A binder at this site faces a mixed surface, with aromatic and aliphatic side chains that favor burial lying beside charged loop residues that favor water or a counter-charge. The target is a carbohydrate-binding protein from Bacteroidota, and the binder is a nanobody, numbered sequentially along its chain. All structures and binding effects here are computed, and none is measured.

Target: MDFGKKGAAGFTARVGTTHNSDVTMDVRLDRLTGPVIATVKVPLTGGDDRWETVKAEVKEKTTGVHDLYFIFNGKAAKDVMFFDYWTFLENN

Starting nanobody: QVQLVESGGGLVQAGDSLRVSCAGSGFTFRNYLMGWFRQAPGKEREFVASIFGRGRTYYADSVRGRFTISRDNAESMMYLQMNSLKPEDTAVYYCAASNVFSPSGRGAELYEYWGQGTQVTVSS

Computed backbone of the complex, before any changes:
């Protein structure tokens, strides 16, 4: 992912769970244990093919080219459905 | 228990095509990021291609335009169609699966589950 010189301000993704167990998703840089730049709460969407668009602010330090990792946390993290969609919004 | 089983490897001539397959069991296949990796003798395992549950794909530059990754979620199968094969494509090809995601799926450390590998040999 190339965040450019100005970096990103926001993050969106489509995610969901079938369980009500407070699942979150962290966006981490460069390694599985890398710095977290955004965190979203994963909504209870109630079905295997159901998800919602979620948003979070991106920390201001993120510029240039990085590898990204989407890490789900919580008891139901392995039941999460990640729809093949995510995006970053540029800083102004 | 999660299992990934590759098949379809073999010996072919340069310029030939070959399709390798991966059968997955013990997990909800459609929710996993799937990938193909390969390892030639004396080299590190390298990324070949990845495919998300809904079909978004990424390829290593060395195979782009020649290889096509695909999946059949109903049958819990992933495939790698390899066209215009070259001797440098000779390797053991590994199927991998992850419930941790990255946009490209290229890092081997991302993947928790691995198959046994299938040998692909391309002679000149």

In the starting model, the nanobody's CDR3 lies along a target strand. Its F101 forms a backbone hydrogen bond with target F70, while V100, P103, E109 and L110 meet neighboring side chains. R30 in CDR1 and R54 in CDR2 form salt bridges with target D48 and D49, respectively. Each design mutates the working design, the best so far, and is compared with it.

Design 1, N99→P + Y113→F, is predicted to weaken binding. Both CDR3 residues originally graze target K78, and the mutant has no reliable placement. Proline restricts the backbone and phenylalanine lacks tyrosine's hydroxyl, so either could be responsible.

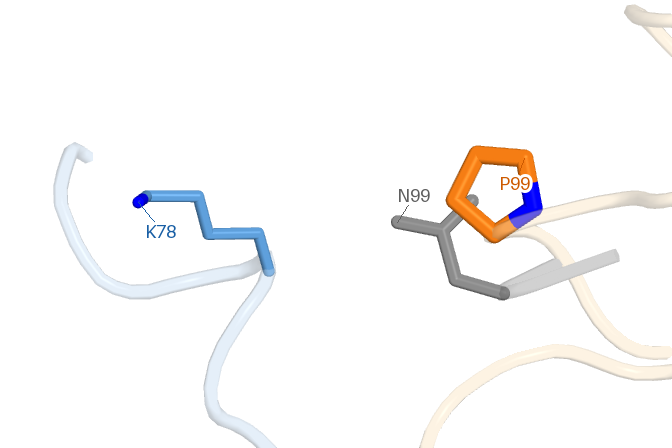
N99→P near target K78, with the old side chain gray, the new one orange and target residues blue. Each close-up shows one of several predicted models, with close polar atoms joined by dashes; the description keeps to bonds found in a majority of the models.

With G53→R in design 2, predicted affinity decreases. This CDR2 glycine has no steady target contact, and the arginine version cannot be docked with certainty, leaving no contacts to explain the result.

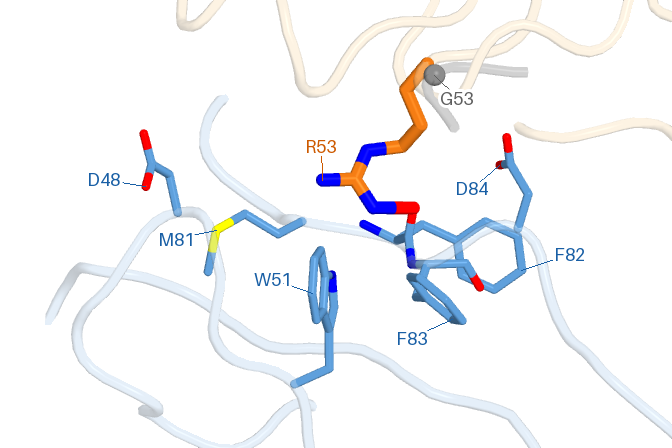
G53→R with target D48, W51, M81 and F82.

Design 3, V100→I + S102→F, is inferior by the score. In CDR3, V100 rests on target I71 and S102 skims target L68, Y69 and F70. Both replacements add bulk and may crowd the strand, though the resulting pose is uncertain.

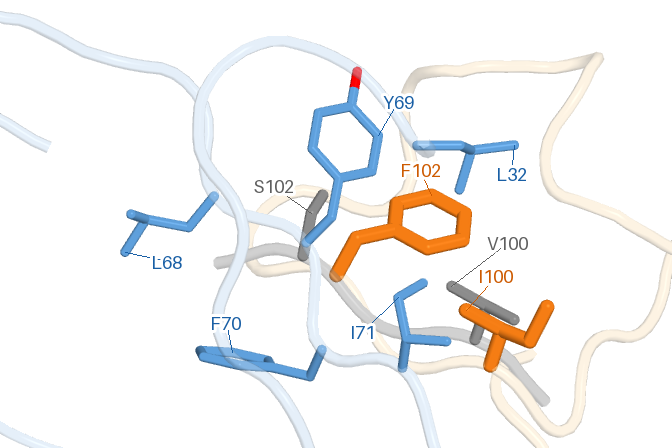
V100→I + S102→F with target L68, Y69, F70 and I71.

For design 4, N99→T, predicted affinity increases. Asparagine only brushes target F72 and K78, whereas threonine sits against K78, and the nanobody's E112 gains a salt bridge to that lysine. The small, branched side chain may help position the lysine for pairing. This becomes the working design.

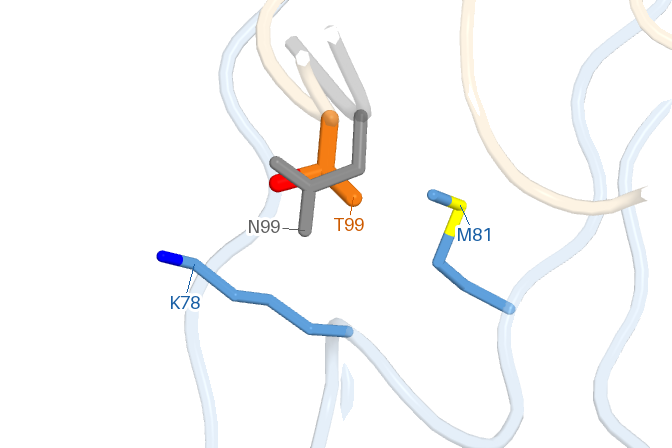
N99→T with target K78 and M81.

Design 5, T99→Q + P103→I, is predicted to weaken binding greatly. It replaces both the threonine against target K78 and the CDR3 proline nestled among target L68, F70 and W86. No dependable pose emerges to separate the effects.

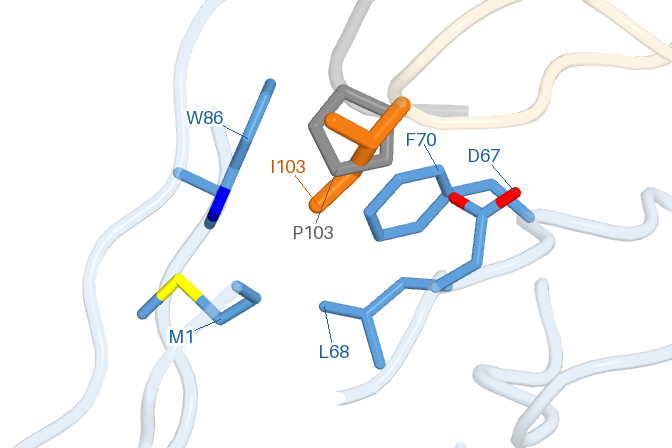
P103→I with target L68, F70 and W86.

With N31→D + E112→N in design 6, predicted affinity decreases sharply, and the binding mode is unresolved. N31 in CDR1 lightly touches the target loop from K78 to M81. An aspartate there may repel target D79, while N112 lacks the charge that paired with target K78.

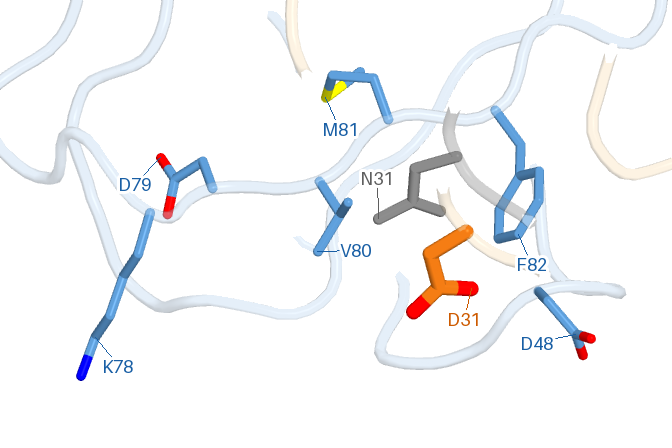
N31→D with target K78, D79, V80 and M81.

Design 7, T99→E + S102→I, is far inferior by the score. Glutamate might seem a natural partner for target K78, but the nanobody's E112 already fills that role. Isoleucine adds bulk where serine skims target L68 and F70. Neither concern can be checked, since the placement is unreliable.

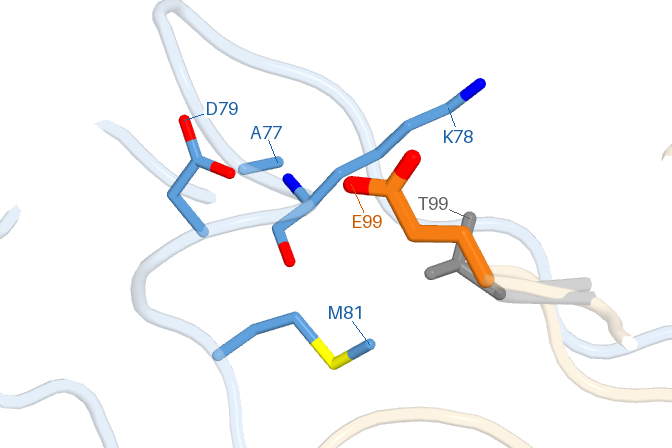
T99→E laid onto the earlier design's pose, with target A77, K78 and D79.

In design 8, R54→A + F101→L, predicted affinity decreases steeply and no clear pose remains. R54 by now only grazes target D84, whereas F101 lies against target F70 and F72. Losing the ring within that aromatic cluster is the likelier cause, though it is not isolated.

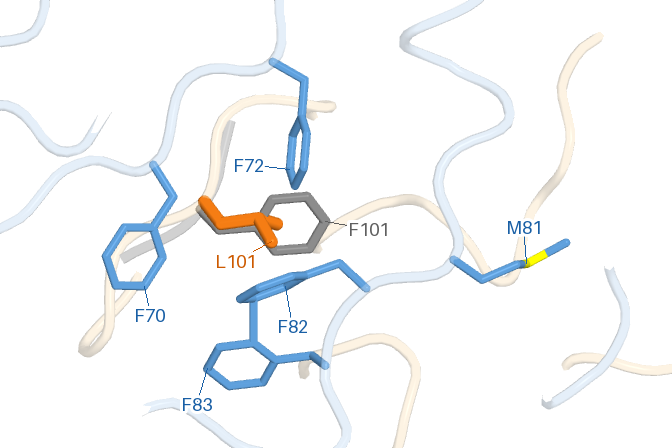
F101→L with target F70, F72 and F82.

Design 9, P103→I alone, is predicted to weaken binding. Isoleucine keeps contact with target L68 and W86 but leaves F70. Unlike proline, it has a backbone NH, and a backbone hydrogen bond to target L68 appears, as does contact between the nanobody's S102 and target Y69. These gains are not enough, suggesting that proline's compact shape or rigidity matters more.

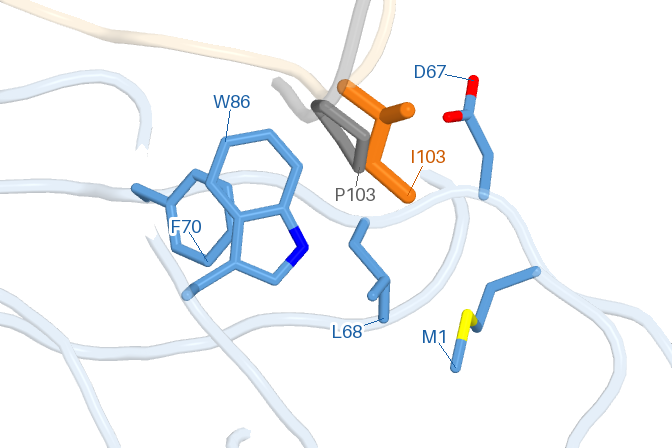
P103→I with target L68, F70 and W86.

Design 10, F101→R + E112→Y, proves far inferior by the score, with no trustworthy pose. It puts a charge where a ring met target F70 and F72, and removes the counter-charge for target K78. Either could be costly.

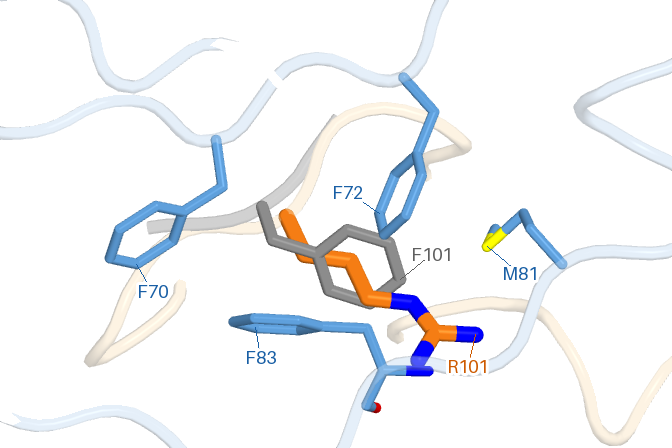
F101→R laid onto the earlier design's pose, with target F70, F72 and F83.

Design 11, R54→F + L110→M, is predicted to strengthen binding. F54 is peripheral like the arginine before it, brushing target F83 and D84, and M110 takes over leucine's contact with target Y69. The nanobody's R56 now leans on target W86, and its S102 on target Y69. Flexible methionine may let CDR3 settle more closely, but neither mutation can be credited alone. Both enter the working design.

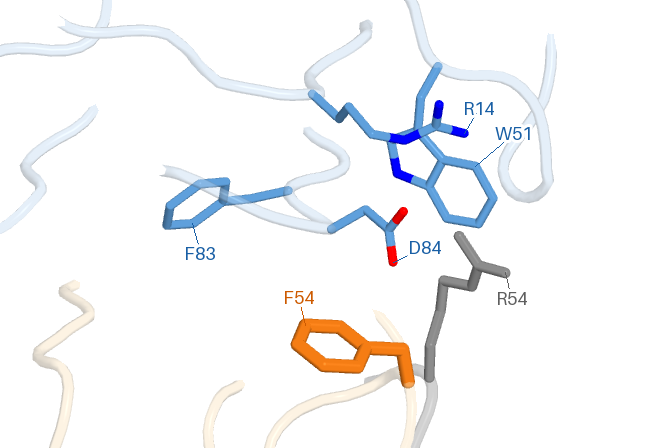
R54→F with target W51, F83 and D84.

With T28→R + R56→L in design 12, predicted affinity decreases greatly. Where T28 in CDR1 grazed target D79, arginine forms a salt bridge with target D48, and the nanobody's S102 gains a hydrogen bond to the backbone of target L68. However, the nanobody's R30 no longer lies against D48, and L56 loses arginine's contact with target W86. The new arginine may simply compete with R30.

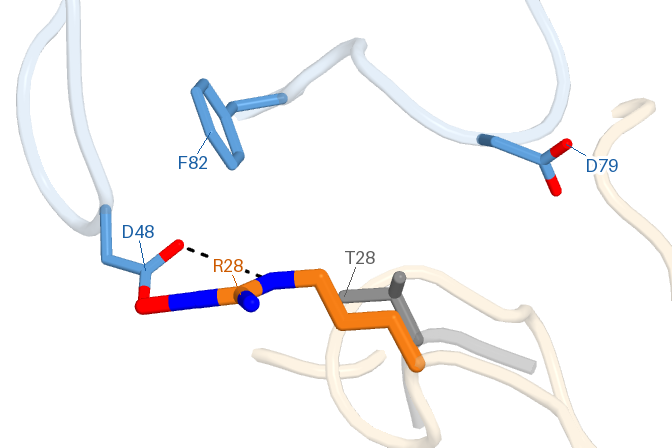
T28→R with target D48, D79 and F82.

Design 13, N31→D + T99→R, is far inferior by the score. In the working design, N31 hydrogen-bonds to the backbone of target D79 and touches target F82. The mutations could put like charges together, D31 by target D79 and R99 by target K78, although no credible pose confirms this.

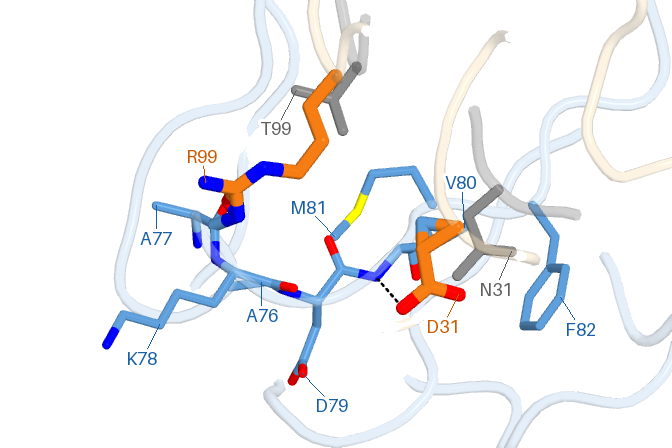
N31→D + T99→R with target K78, D79, M81 and F82.

For design 14, P103→I + E112→Q, predicted affinity decreases steeply and the pose becomes uncertain. Isoleucine again replaces the proline against target L68, F70 and W86. Glutamine keeps glutamate's size but cannot form its salt bridge to target K78. The loss exceeds that of design 9, hinting that the charge matters, though the backgrounds differ.

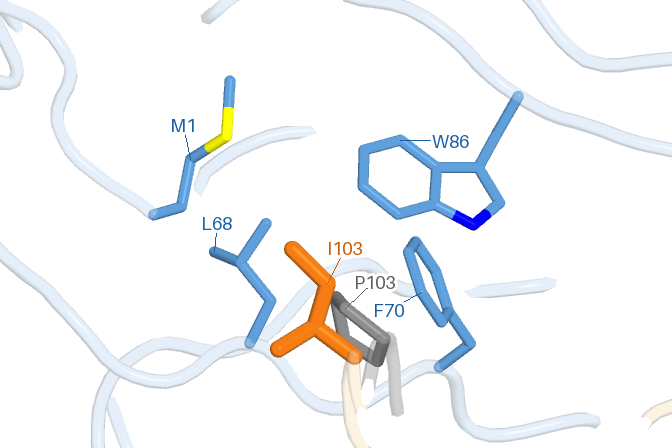
P103→I with target L68, F70 and W86.

Design 15, R56→V + P103→W, is predicted to weaken binding severely. Both original residues touch target W86. Valine may be too short to reach it and tryptophan too large for proline's niche, but the model finds no settled arrangement.

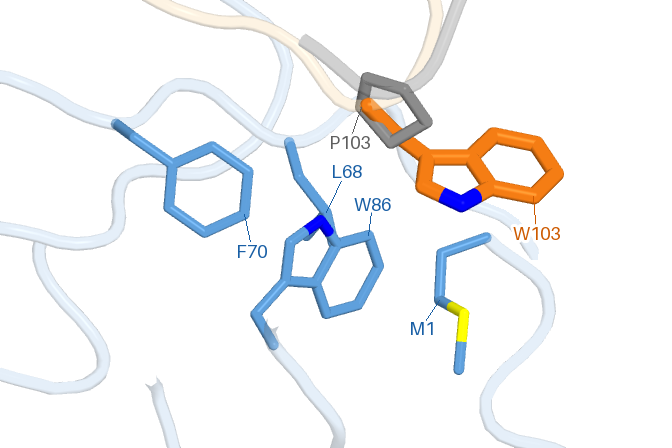
P103→W with target L68, F70 and W86.

Design 16, F54→V + F101→I, ranks as far inferior by the score and lacks a reliable pose. F54 only skims the target, while F101 contacts target F70, F72 and F83. As in design 8, an aliphatic side chain may be a poor substitute for that flat ring.

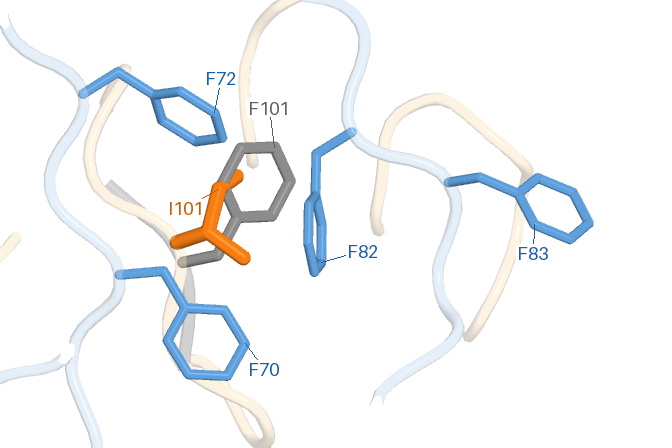
F101→I with target F70, F72, F82 and F83.

With R30→K + E109→W in design 17, predicted affinity decreases sharply, and the docking is ambiguous. Lysine keeps the charge facing target D48 but lacks arginine's broad guanidinium group. Tryptophan removes the CDR3 carboxylate that hydrogen-bonds to target Y69 and adds bulk beside target L32.

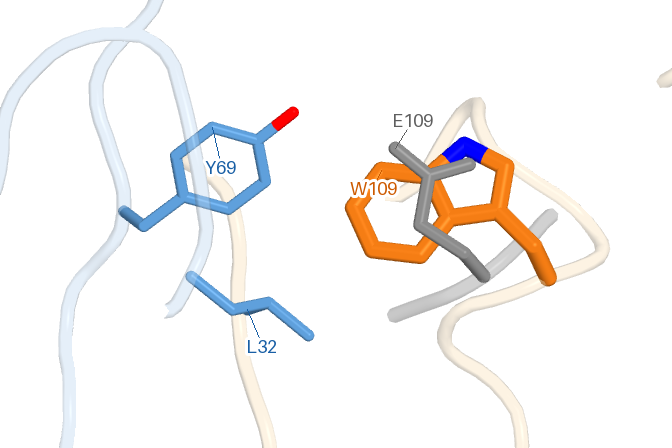
E109→W with target L32 and Y69.

Design 18, G53→R + F54→R, is superior by the score and becomes the working design. Where glycine made no steady contact, R53 forms salt bridges with target D48 and D49 and lies against target M81. The restored R54 rests on target F83, which phenylalanine only brushed, and the nanobody's R56 pairs with target D84. The nanobody's V100 and P103 lose contact with target I71 and F70, respectively. Design 2 has the same CDR2 sequence and differs only in lacking T99 and M110, so R53 appears to depend on support from CDR3.

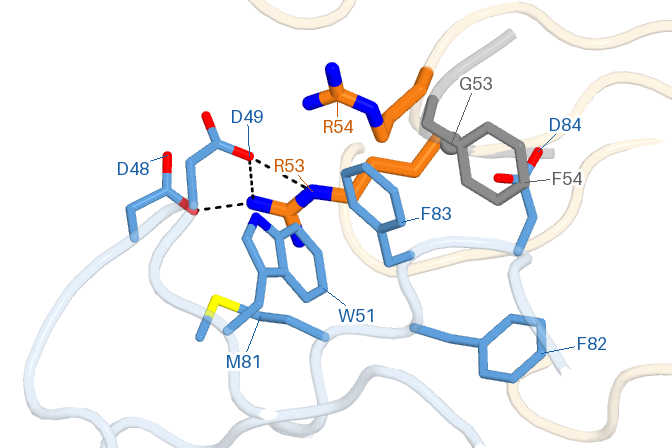
G53→R + F54→R with target D48, D49, M81, F83 and D84.

Design 18 is the best overall, carrying G53→R + N99→T + L110→M relative to the start. Its predicted affinity is far higher, and its interface is modelled with confidence.

Final nanobody: QVQLVESGGGLVQAGDSLRVSCAGSGFTFRNYLMGWFRQAPGKEREFVASIFRRGRTYYADSVRGRFTISRDNAESMMYLQMNSLKPEDTAVYYCAASTVFSPSGRGAEMYEYWGQGTQVTVSS

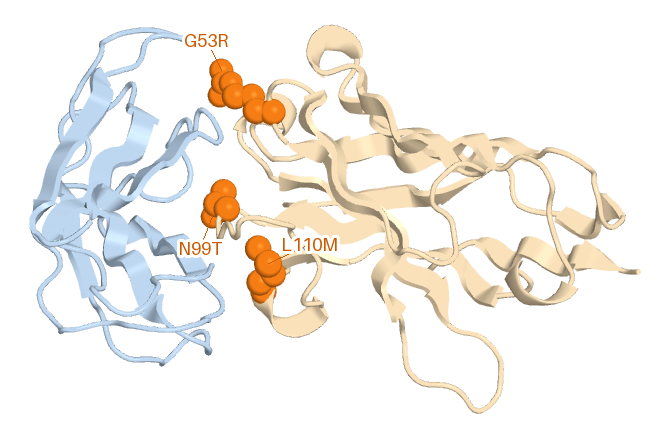
The final complex, with the target pale blue, the binder pale orange and side chains that differ from the start as orange spheres.

The predictions favor a CDR3 fitted closely to the target's hydrophobic strand. That means an aromatic F101 against target F70, F72 and F82, with its backbone bonded to F70, and a compact P103 against target L68 and W86. Target Y69 is met by a small S102, a hydrogen-bonding E109 and a nonpolar M110, and target K78 by a short, neutral T99 and an acidic E112. With that CDR3 in place, the acidic loops favor arginines: R30 for target D48, R53 for D48 and D49, and R56 for D84. Binder position 54 appears more tolerant, accommodating arginine or phenylalanine.

The predictions disfavor replacing the nanobody's P103. Mostly on evidence from paired mutations, they also argue against losing the F101 ring, neutralizing E112, shortening R56, placing an acid at 31, or putting long or charged side chains at 99 and bulky ones at 102. A new salt bridge or hydrogen bond is not enough by itself, and its predicted value depends on the rest of the interface.